The site on the target is a hard one for a binder: a helix whose exposed face is mostly small or greasy, running into a pair of glycines, with a few hydrophobic loop residues beside it. Such a surface offers much to cover and little to grip, and the few charged groups at its edges must be satisfied or left in water. The target is a PaaI family thioesterase from Nevskiaceae, and the binder is a nanobody.

Every structure and every verdict below comes from computation; they estimate how good the interface looks, and no experiment stands behind them.

Target sequence: MAELKLSAAEVQALIRGGLPAAAQHGVEIAQVTPHESRIRVPFHEGMLRPGGVISGPTLFAAADTAMYALVLARAGAQLMAVTSNMTINFLNKAAAGDVLGHARLLKFGRRLVVMDVALSTGAAPEVVVAHATGSYALPMA
Starting nanobody: DVQLVESGGGLVQPGGSLRLSCAASESLASIEVMAWYRQGPGEQRELVAVIMNNGATYYADSVKGRFTISRDNAKNMVYLLMSNLRPEDTAVYYCNRLGKEPWGQGTQVTVSS

Co-folded model of the target and the binder:
């Protein structure tokens, strides 16, 4: 049976403790389930590019964080789990606002966790502005 | 399994301080993440503070600025220094390897005038 090893609060503690930028910007792990994570990156002006929209690199980092959160929630405090690959498609203009990431588990393998992430902003939470697929490699036990 | 024994709890007045201790039965240096949790009357156990082997820490918002977690790998000890205690800090405090079974018996902290 698929189970959570860590709650959203526990995952948030690990991410903020291990990633200074996540702590500095108040990255939130809003929800985890055995198959999904939801994160919120509070808006700050450093997220914008010329034209006043959320930058591609910001969206990419949010997708990566959403995947990492799901990995930690399912695998426990395996802090050395690393991104193996990620491909992102930018679908719609990302209006300034919080960045919301929704990761979904596609396959939880022994060494590799495959996921996708839908990204939106707080200005229009139902509009997917980017979509990523990717995987994380788990360390040897 | 690692055995963790909490101590240092007691009765203290509001505004007071206590230091909780957690003794580990195995080398703490091999344990990446240590945490303190607490459980108040009728409440679920909640995460209070986390310390990683590299020294990075996390605190719940309710205790930030008042509590300090530390670890002494040479003595196999984890500590929670609690300052400016409030009645809502009353709870049984547990030391743990971030939500891993089994849990210890904990140490009671009671903040009352």
């Amino acid at each position: 049976m698929a189970e959570l090893k860590l709650s959203a609060a526990e995952v948030q503690a690990l991410i903020r403790g291990g990633l200074p930028a996540a702590a500095q910007h108040g990255v939130e792990i809003a929800q985890v389930t055995p198959h999904e994570s939801r994160i919120r990156v509070p808006f700050h002006e450093g997220m914008l590019r010329p034209g006043g929209v959320i930058s591609g690199p910001t969206l990419f980092a949010a997708a990566d964080t959403a995947m990492y959160a799901l990995v930690l929630a399912r695998a426990g405090a395996q802090l050395m789990a690393v991104t193996s690959n990620m491909t992102i498609n930018f679908l719609n203009k990302a209006a300034a606002g919080d960045v919301l990431g929704h990761a979904r588990l596609l396959k939880f393998g022994r060494r590799l966790v495959v996921m996708d992430v839908a990204l939106s902003t707080g200005a229009a939470p139902e509009v997917v502005v980017a979509h990523a697929t990717g995987s994380y490699a788990l360390p040897m036990a | 399994d690692v055995q963790l024994v909490e101590s240092g709890g007691g009765l203290v007045q509001p505004g007071g301080s206590l230091r909780l201790s957690c003794a580990a039965s195995e080398s703490l240096a091999s344990i990446e993440v240590m945490a303190w949790y607490r459980q108040g009357p009728g409440e679920q156990r909640e995460l209070v503070a986390v310390i990683m082997n590299n020294g990075a820490t996390y605190y719940a918002d309710s205790v930030k600025g008042r509590f300090t977690i530390s670890r002494d790998n040479a003595k196999n000890m984890v500590y929670l220094l609690m300052s400016n205690l409030r009645p809502e800090d009353t709870a049984v405090y547990y030391c743990n390897r971030l939500g891993k079974e089994p849990w210890g018996q904990g140490t009671q902290v009671t903040v009352s005038s």

Numbering runs sequentially along each chain and follows no antibody scheme. On the target, the helical part of the site includes A9, E10, A13, L14, R16, G17 and G18, and the loops add K5, L6, A77 and L79. In the starting model, the nanobody's V33 (CDR1), M52 (CDR2) and L98 (CDR3) gather around the target's L14. Y58 (CDR2) lies over A13 and R16, while the framework residues Y37 and L47 meet E10, Y37 through a hydrogen bond.

## Trial 1: Y58F

The edit removes the hydroxyl from the nanobody's Y58, a CDR2 residue resting against the target's A13 and R16. Against the parent sequence, here the starting design, Y58F likely loses on binding, so the start is kept. F58 has no reliably modelled position. The old contacts were packing rather than hydrogen bonds, so they don't explain why losing a hydroxyl should matter.

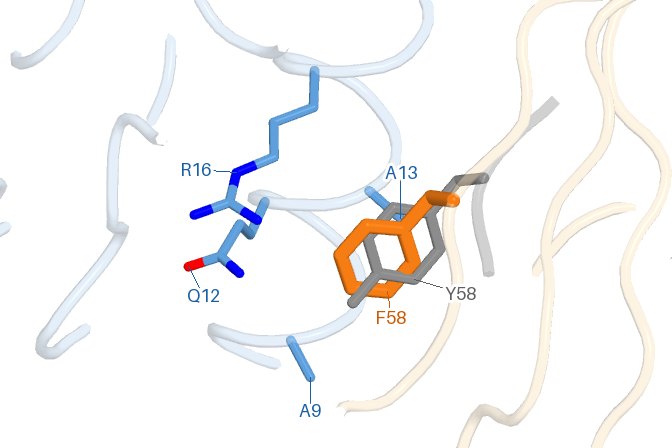
Close-up of Y58F, with the old side chain in gray, the new one in orange and the target's A9, Q12, A13 and R16 in blue. Only one of the repeated predictions is pictured each time, with dashes for its possible hydrogen bonds; a bond that most other predictions lack is treated as absent in the text.

## Trial 2: M52F, A56P

Two CDR2 residues change together. M52 covers the target's L14, G17, G18 and L79; A56 has only a marginal contact with G17. As a variant of the parent sequence, M52F/A56P is predicted to be a stronger binder of the target, and it becomes the new parent. F52 keeps L14 and G17, and P56 now sits firmly against G17. A flat aromatic ring and a compact proline both plausibly suit a glycine surface, but the pair was never separated.

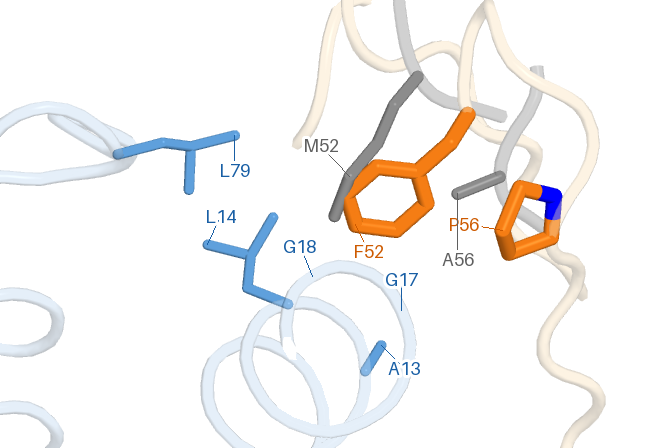
Close-up of M52F and A56P, with the target's A13, L14, G17, G18 and L79.

## Trial 3: V50A

V50, also in CDR2, rests its side chain on the target's A13. The edit trims it to a single methyl. The V50A variant was scored, and the predicted verdict is detrimental; the parent sequence stays. A50 no longer has a dependable contact. The likely reason is size: alanine facing alanine leaves little hydrophobic surface to share.

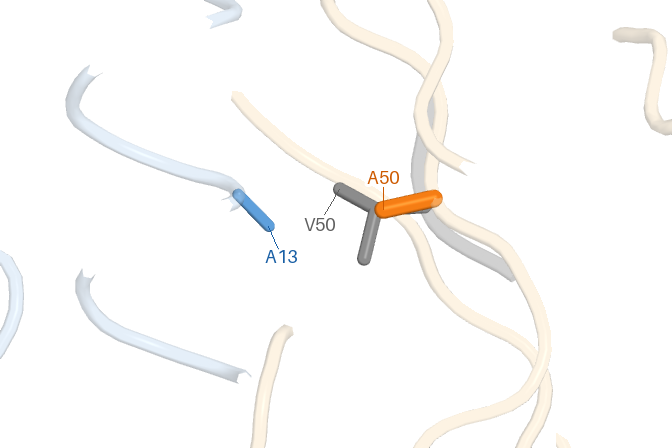
Close-up of V50A, with the target's A13.

## Trial 4: L98Q

In CDR3, L98 presses against the target's L14. The edit swaps it for a polar side chain of similar length. For L98Q, the predicted binding call is strongly weakened relative to the parent sequence, which is retained. Q98 finds no well-defined place in the model. An amide beside a leucine probably gives up its water without gaining a partner.

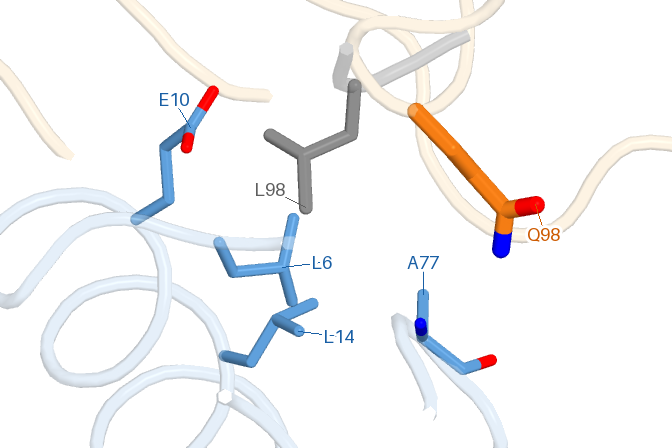
Close-up of L98Q, the variant laid onto the earlier design's pose, with the target's L6, E10, L14 and A77.

## Trial 5: Y58V

Back at position 58, where the parent's tyrosine lies against the target's A13, the edit puts in a small branched aliphatic. Looking at Y58V, the predicted call is that it greatly enhances binding, and it is carried forward. V58 contacts both A13 and R16. A compact hydrophobic residue probably suits the small alanine better than a bulky ring with a polar tip, and it can still lie along the aliphatic part of the arginine.

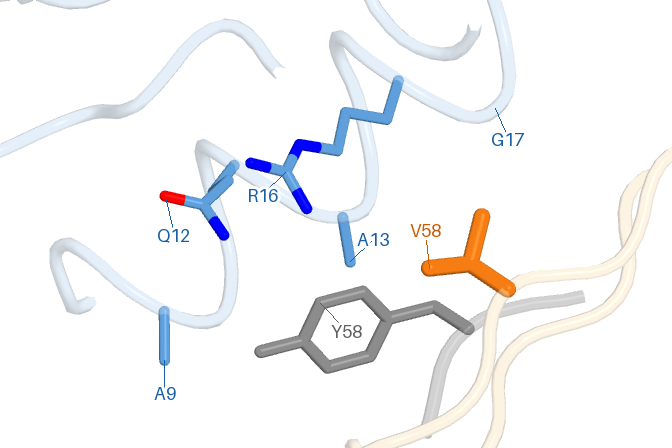
Close-up of Y58V, with the target's A9, Q12, A13, R16 and G17.

## Trial 6: A29S, L98I

A29, in CDR1, has no lasting contact with the target. L98 touches the target's L6 and L14. Both change here. Against the parent sequence, A29S/L98I likely wins on binding and becomes the new parent. S29 still makes no steady contact, while I98 keeps L14 and trades L6 for E10. The contacts point to the isoleucine, whose branching near the backbone gives it a different shape from leucine, but a contribution from S29 can't be excluded.

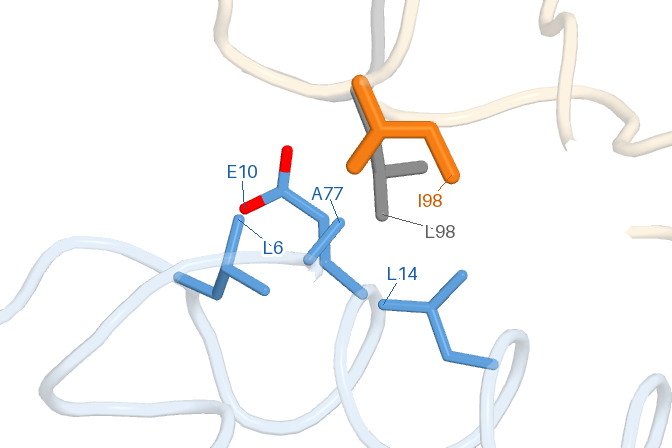
Close-up of L98I, with the target's L6, E10, L14 and A77.

## Trial 7: V58I

This edit adds one methylene to V58, which touches the target's A13 and R16. As a variant of the parent sequence, V58I is predicted to be an about equally effective binder of the target, so valine stays. I58 holds both contacts and reaches G17 as well. The extra carbon seems to be tolerated, yet the added glycine contact apparently buys nothing.

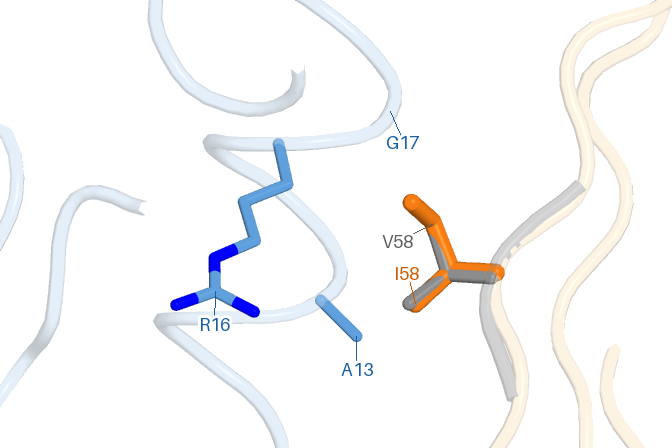
Close-up of V58I, with the target's A13, R16 and G17.

## Trial 8: V33I, P56S

V33, in CDR1, rests against the target's L14, and P56 against G17. The first edit enlarges a hydrophobic side chain; the second replaces proline with a small polar residue. The V33I/P56S variant was scored, and the predicted verdict is detrimental; the parent sequence stands. I33 keeps L14 and adds L79, but S56 retains only a weak touch on G17. Weaker cover over the glycine may be the cost, though the two edits can't be told apart.

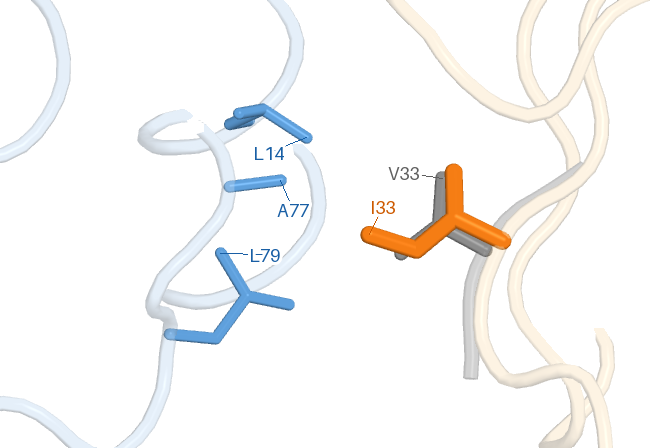
Close-up of V33I, with the target's L14, A77 and L79.

## Trial 9: V33L

Now position 33 changes alone, from valine in contact with the target's L14 to the longer leucine. For V33L, the predicted binding call is weakened relative to the parent sequence, which is kept. L33 touches both L14 and L79, but V58 loses R16 and I98 loses L14. The larger side chain probably crowds its surroundings, so that one new contact costs two established ones.

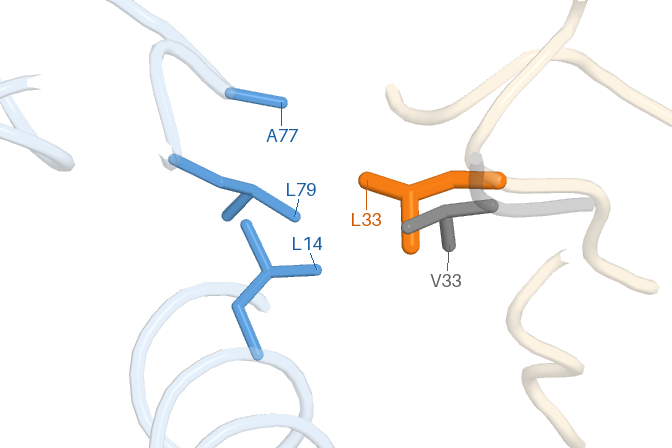
Close-up of V33L, with the target's L14, A77 and L79.

## Trial 10: G99Y

G99, in CDR3, has only a slight contact with the target's E10. The edit places a large aromatic side chain where there was none. Looking at G99Y, the predicted call is that it sharply reduces binding, and the parent sequence remains. Y99 grazes K5, L6 and E10 without settling on any of them. A bulky ring that finds no firm partner probably disturbs a tight spot.

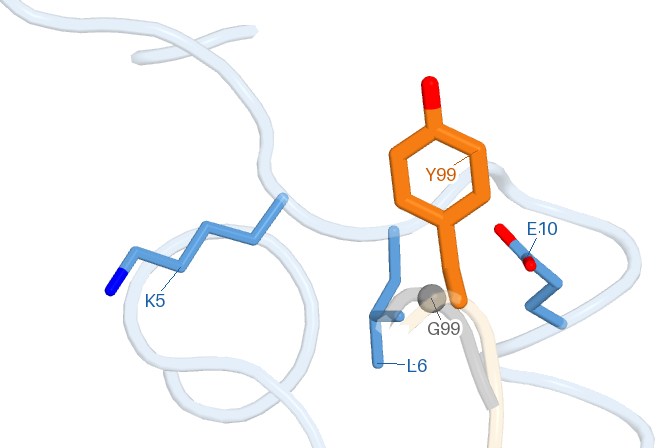
Close-up of G99Y, with the target's K5, L6 and E10.

## Trial 11: V33F, V50M

Both edits enlarge a hydrophobic residue: V33, which contacts the target's L14, and V50, which has a faint contact with A13. Against the parent sequence, V33F/V50M likely loses on binding and is dropped. Yet the contacts grow: F33 reaches L14, A77 and L79, and M50 covers A13 and L14. Bulk may be carrying a cost that the contacts don't show, and the pair leaves open which residue is responsible.

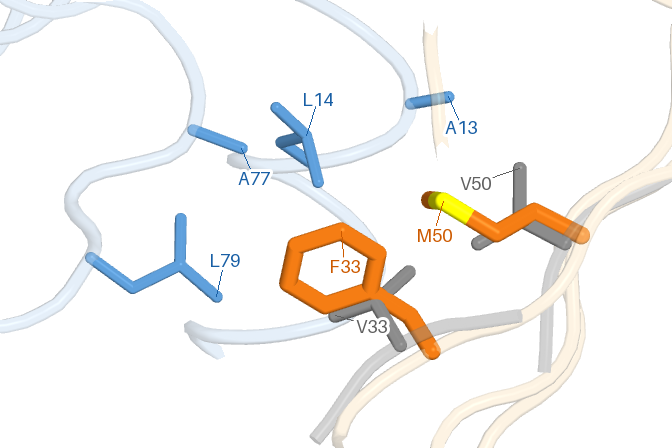
Close-up of V33F and V50M, with the target's A13, L14, A77 and L79.

## Trial 12: V58L

V58 touches the target's A13 and R16. Leucine has the same number of carbons as the isoleucine tried earlier, but branches farther from the backbone. As a variant of the parent sequence, V58L is predicted to be a far weaker binder of the target, and valine stays. L58 keeps R16 but loses A13. Since isoleucine was tolerated, shape rather than size alone is the likelier problem.

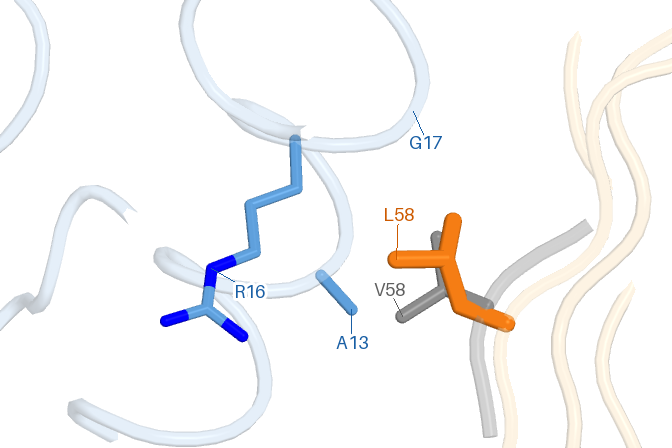
Close-up of V58L, with the target's A13, R16 and G17.

## Trial 13: E101R

E101, late in CDR3, has no steady contact with the target. The edit reverses its charge. The E101R variant was scored, and the predicted verdict is beneficial; it becomes the new parent. R101 makes no steady contact either, although V50 now sits properly against A13. A longer-range charge effect is possible, but the contacts don't establish one.

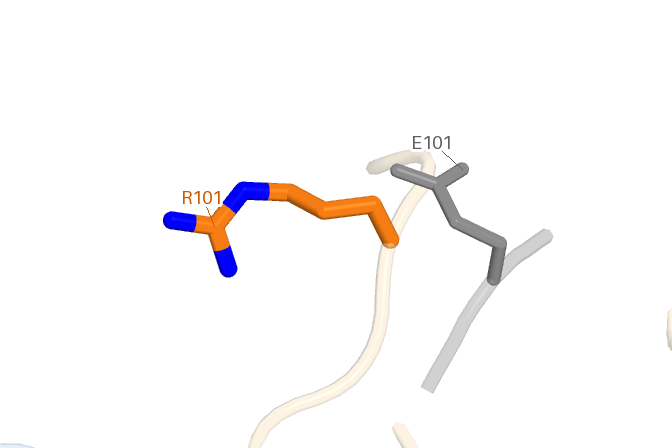
Close-up of E101R, with no target residue close enough to be drawn.

## Trial 14: F52Y, I98A

F52 covers the target's L14, G17, G18 and L79, and I98 touches E10 and L14. One edit adds a hydroxyl to the ring; the other cuts isoleucine down to a methyl. For F52Y/I98A, the predicted binding call is severely weakened relative to the parent sequence, which is retained. Neither new residue has a reliable position. Losing hydrophobic bulk at 98 is a plausible cause, but the shares of the two edits are unknown.

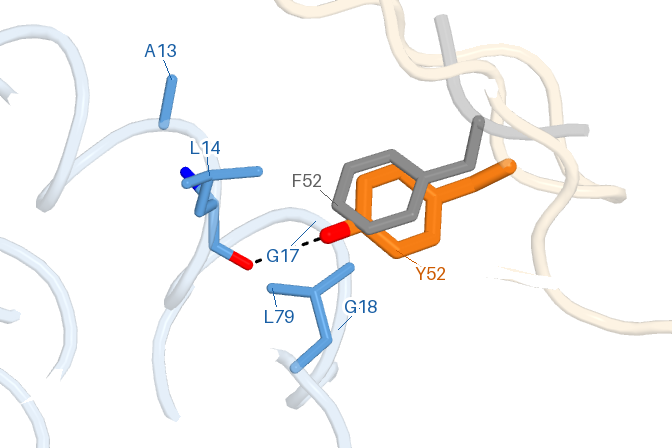
Close-up of F52Y, with the target's A13, L14, G17, G18 and L79.

## Trial 15: F52R

Here F52, with its contacts to the target's L14, G17, G18 and L79, gives way alone to a long charged side chain. Looking at F52R, the predicted call is that it reduces binding, so phenylalanine stays. R52 hydrogen-bonds to the backbone of L14 and lies against G17, but G18 and L79 are lost, as is P56's contact with G17. One hydrogen bond probably doesn't repay the lost hydrophobic cover.

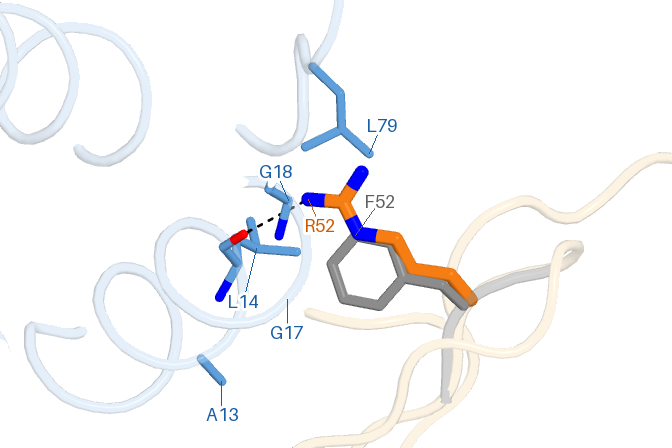
Close-up of F52R, with the target's A13, L14, G17, G18 and L79.

## Trial 16: F52V, G99N

F52 again spans the target's L14, G17, G18 and L79, while G99 hydrogen-bonds to E10 through its own backbone. The edits shrink the first and give the second a polar side chain. Against the parent sequence, F52V/G99N likely loses on binding by a wide margin, and it is set aside. Neither V52 nor N99 is placed with any certainty. Valine is probably too small to replace the ring's coverage, but the damage can't be divided between the edits.

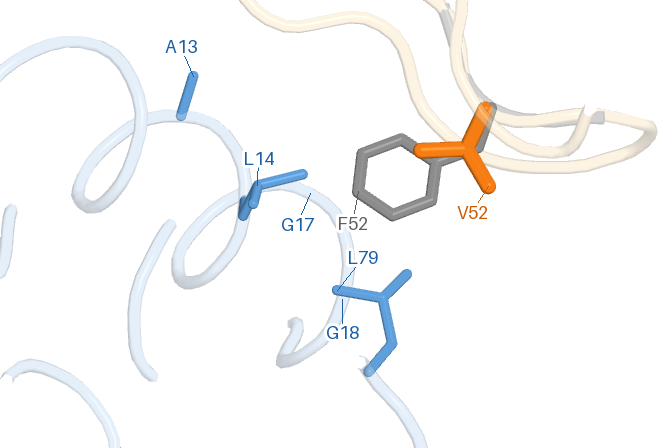
Close-up of F52V, the variant laid onto the earlier design's pose, with the target's A13, L14, G17, G18 and L79.

## Trial 17: V58I, I98F

V58 touches the target's A13 and R16, and I98 touches E10 and L14. Both are enlarged. As a variant of the parent sequence, V58I/I98F is predicted to be a weaker binder of the target, and the parent is kept. I58 adds G17 and F98 adds L6 and A77, but V50 loses A13. V58I alone was about neutral in an earlier parent, so suspicion falls on the bulky ring at 98, without proof.

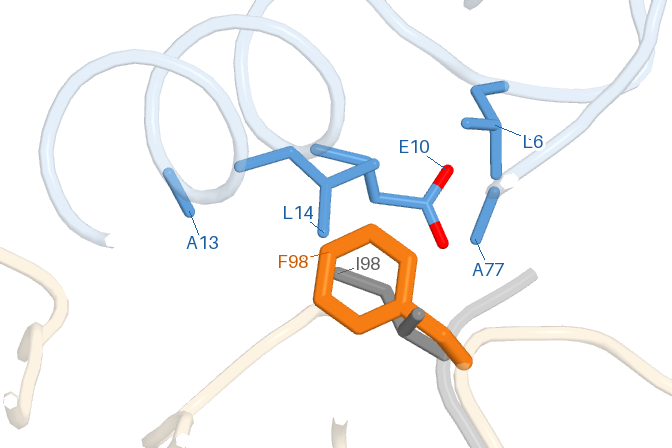
Close-up of I98F, with the target's L6, E10, A13, L14 and A77.

## The final design

The best design is the parent left standing after E101R. It differs from the start by A29S, M52F, A56P, Y58V, L98I and E101R, and is predicted to bind far better than the start.

Final nanobody: DVQLVESGGGLVQPGGSLRLSCAASESLSSIEVMAWYRQGPGEQRELVAVIFNNGPTVYADSVKGRFTISRDNAKNMVYLLMSNLRPEDTAVYYCNRIGKRPWGQGTQVTVSS

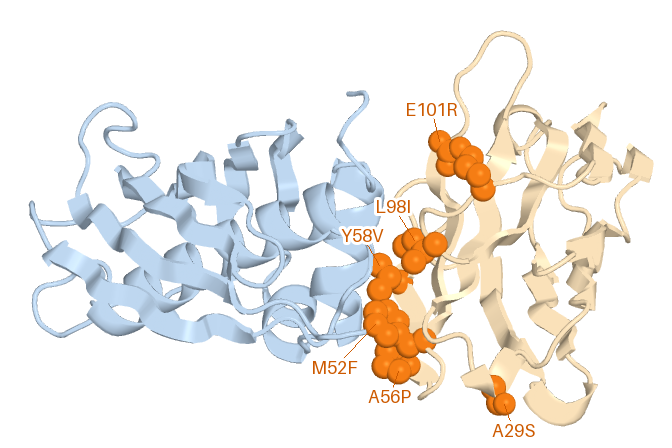
The whole final complex, with the target in pale blue, the nanobody in pale orange and the side chains that differ from the start as orange spheres.

## What this target wants from a binder

The predictions favor a closely fitted hydrophobic patch centered on the target's L14. At nanobody position 52, they favor phenylalanine, which covers L14, G17, G18 and L79. Arginine does worse there by itself; tyrosine and valine failed only in company with other edits. Position 98 wants a mid-sized aliphatic: isoleucine came in with a better design, glutamine fares far worse, and alanine and phenylalanine both appear in losing pairs.

Around the target's A13, shape counts. Position 58 favors valine, accepts isoleucine and disfavors leucine, phenylalanine and the original tyrosine. Position 50 needs more than alanine, while methionine there remains unresolved. Position 33 is best left as valine beside L14: leucine loses alone, and isoleucine and phenylalanine lose in pairs. Proline at 56 goes with good contact to G17, though its own share was never isolated.

At the E10 edge, the final model keeps framework residues Y37 and L47 in contact, with Y37 hydrogen-bonding, and G99 adds a backbone hydrogen bond. Tyrosine at 99 is strongly disfavored, and asparagine was tried only in a losing pair. Arginine at 101 is favored over glutamate for reasons the contacts leave open.

The broader lesson is to avoid counting contacts as gains in themselves. Several enlarged side chains touched more of the target and were still predicted to bind worse, sometimes as neighboring contacts slipped away. For this site, the predictions favor side chains that fit together over any single one that reaches farther.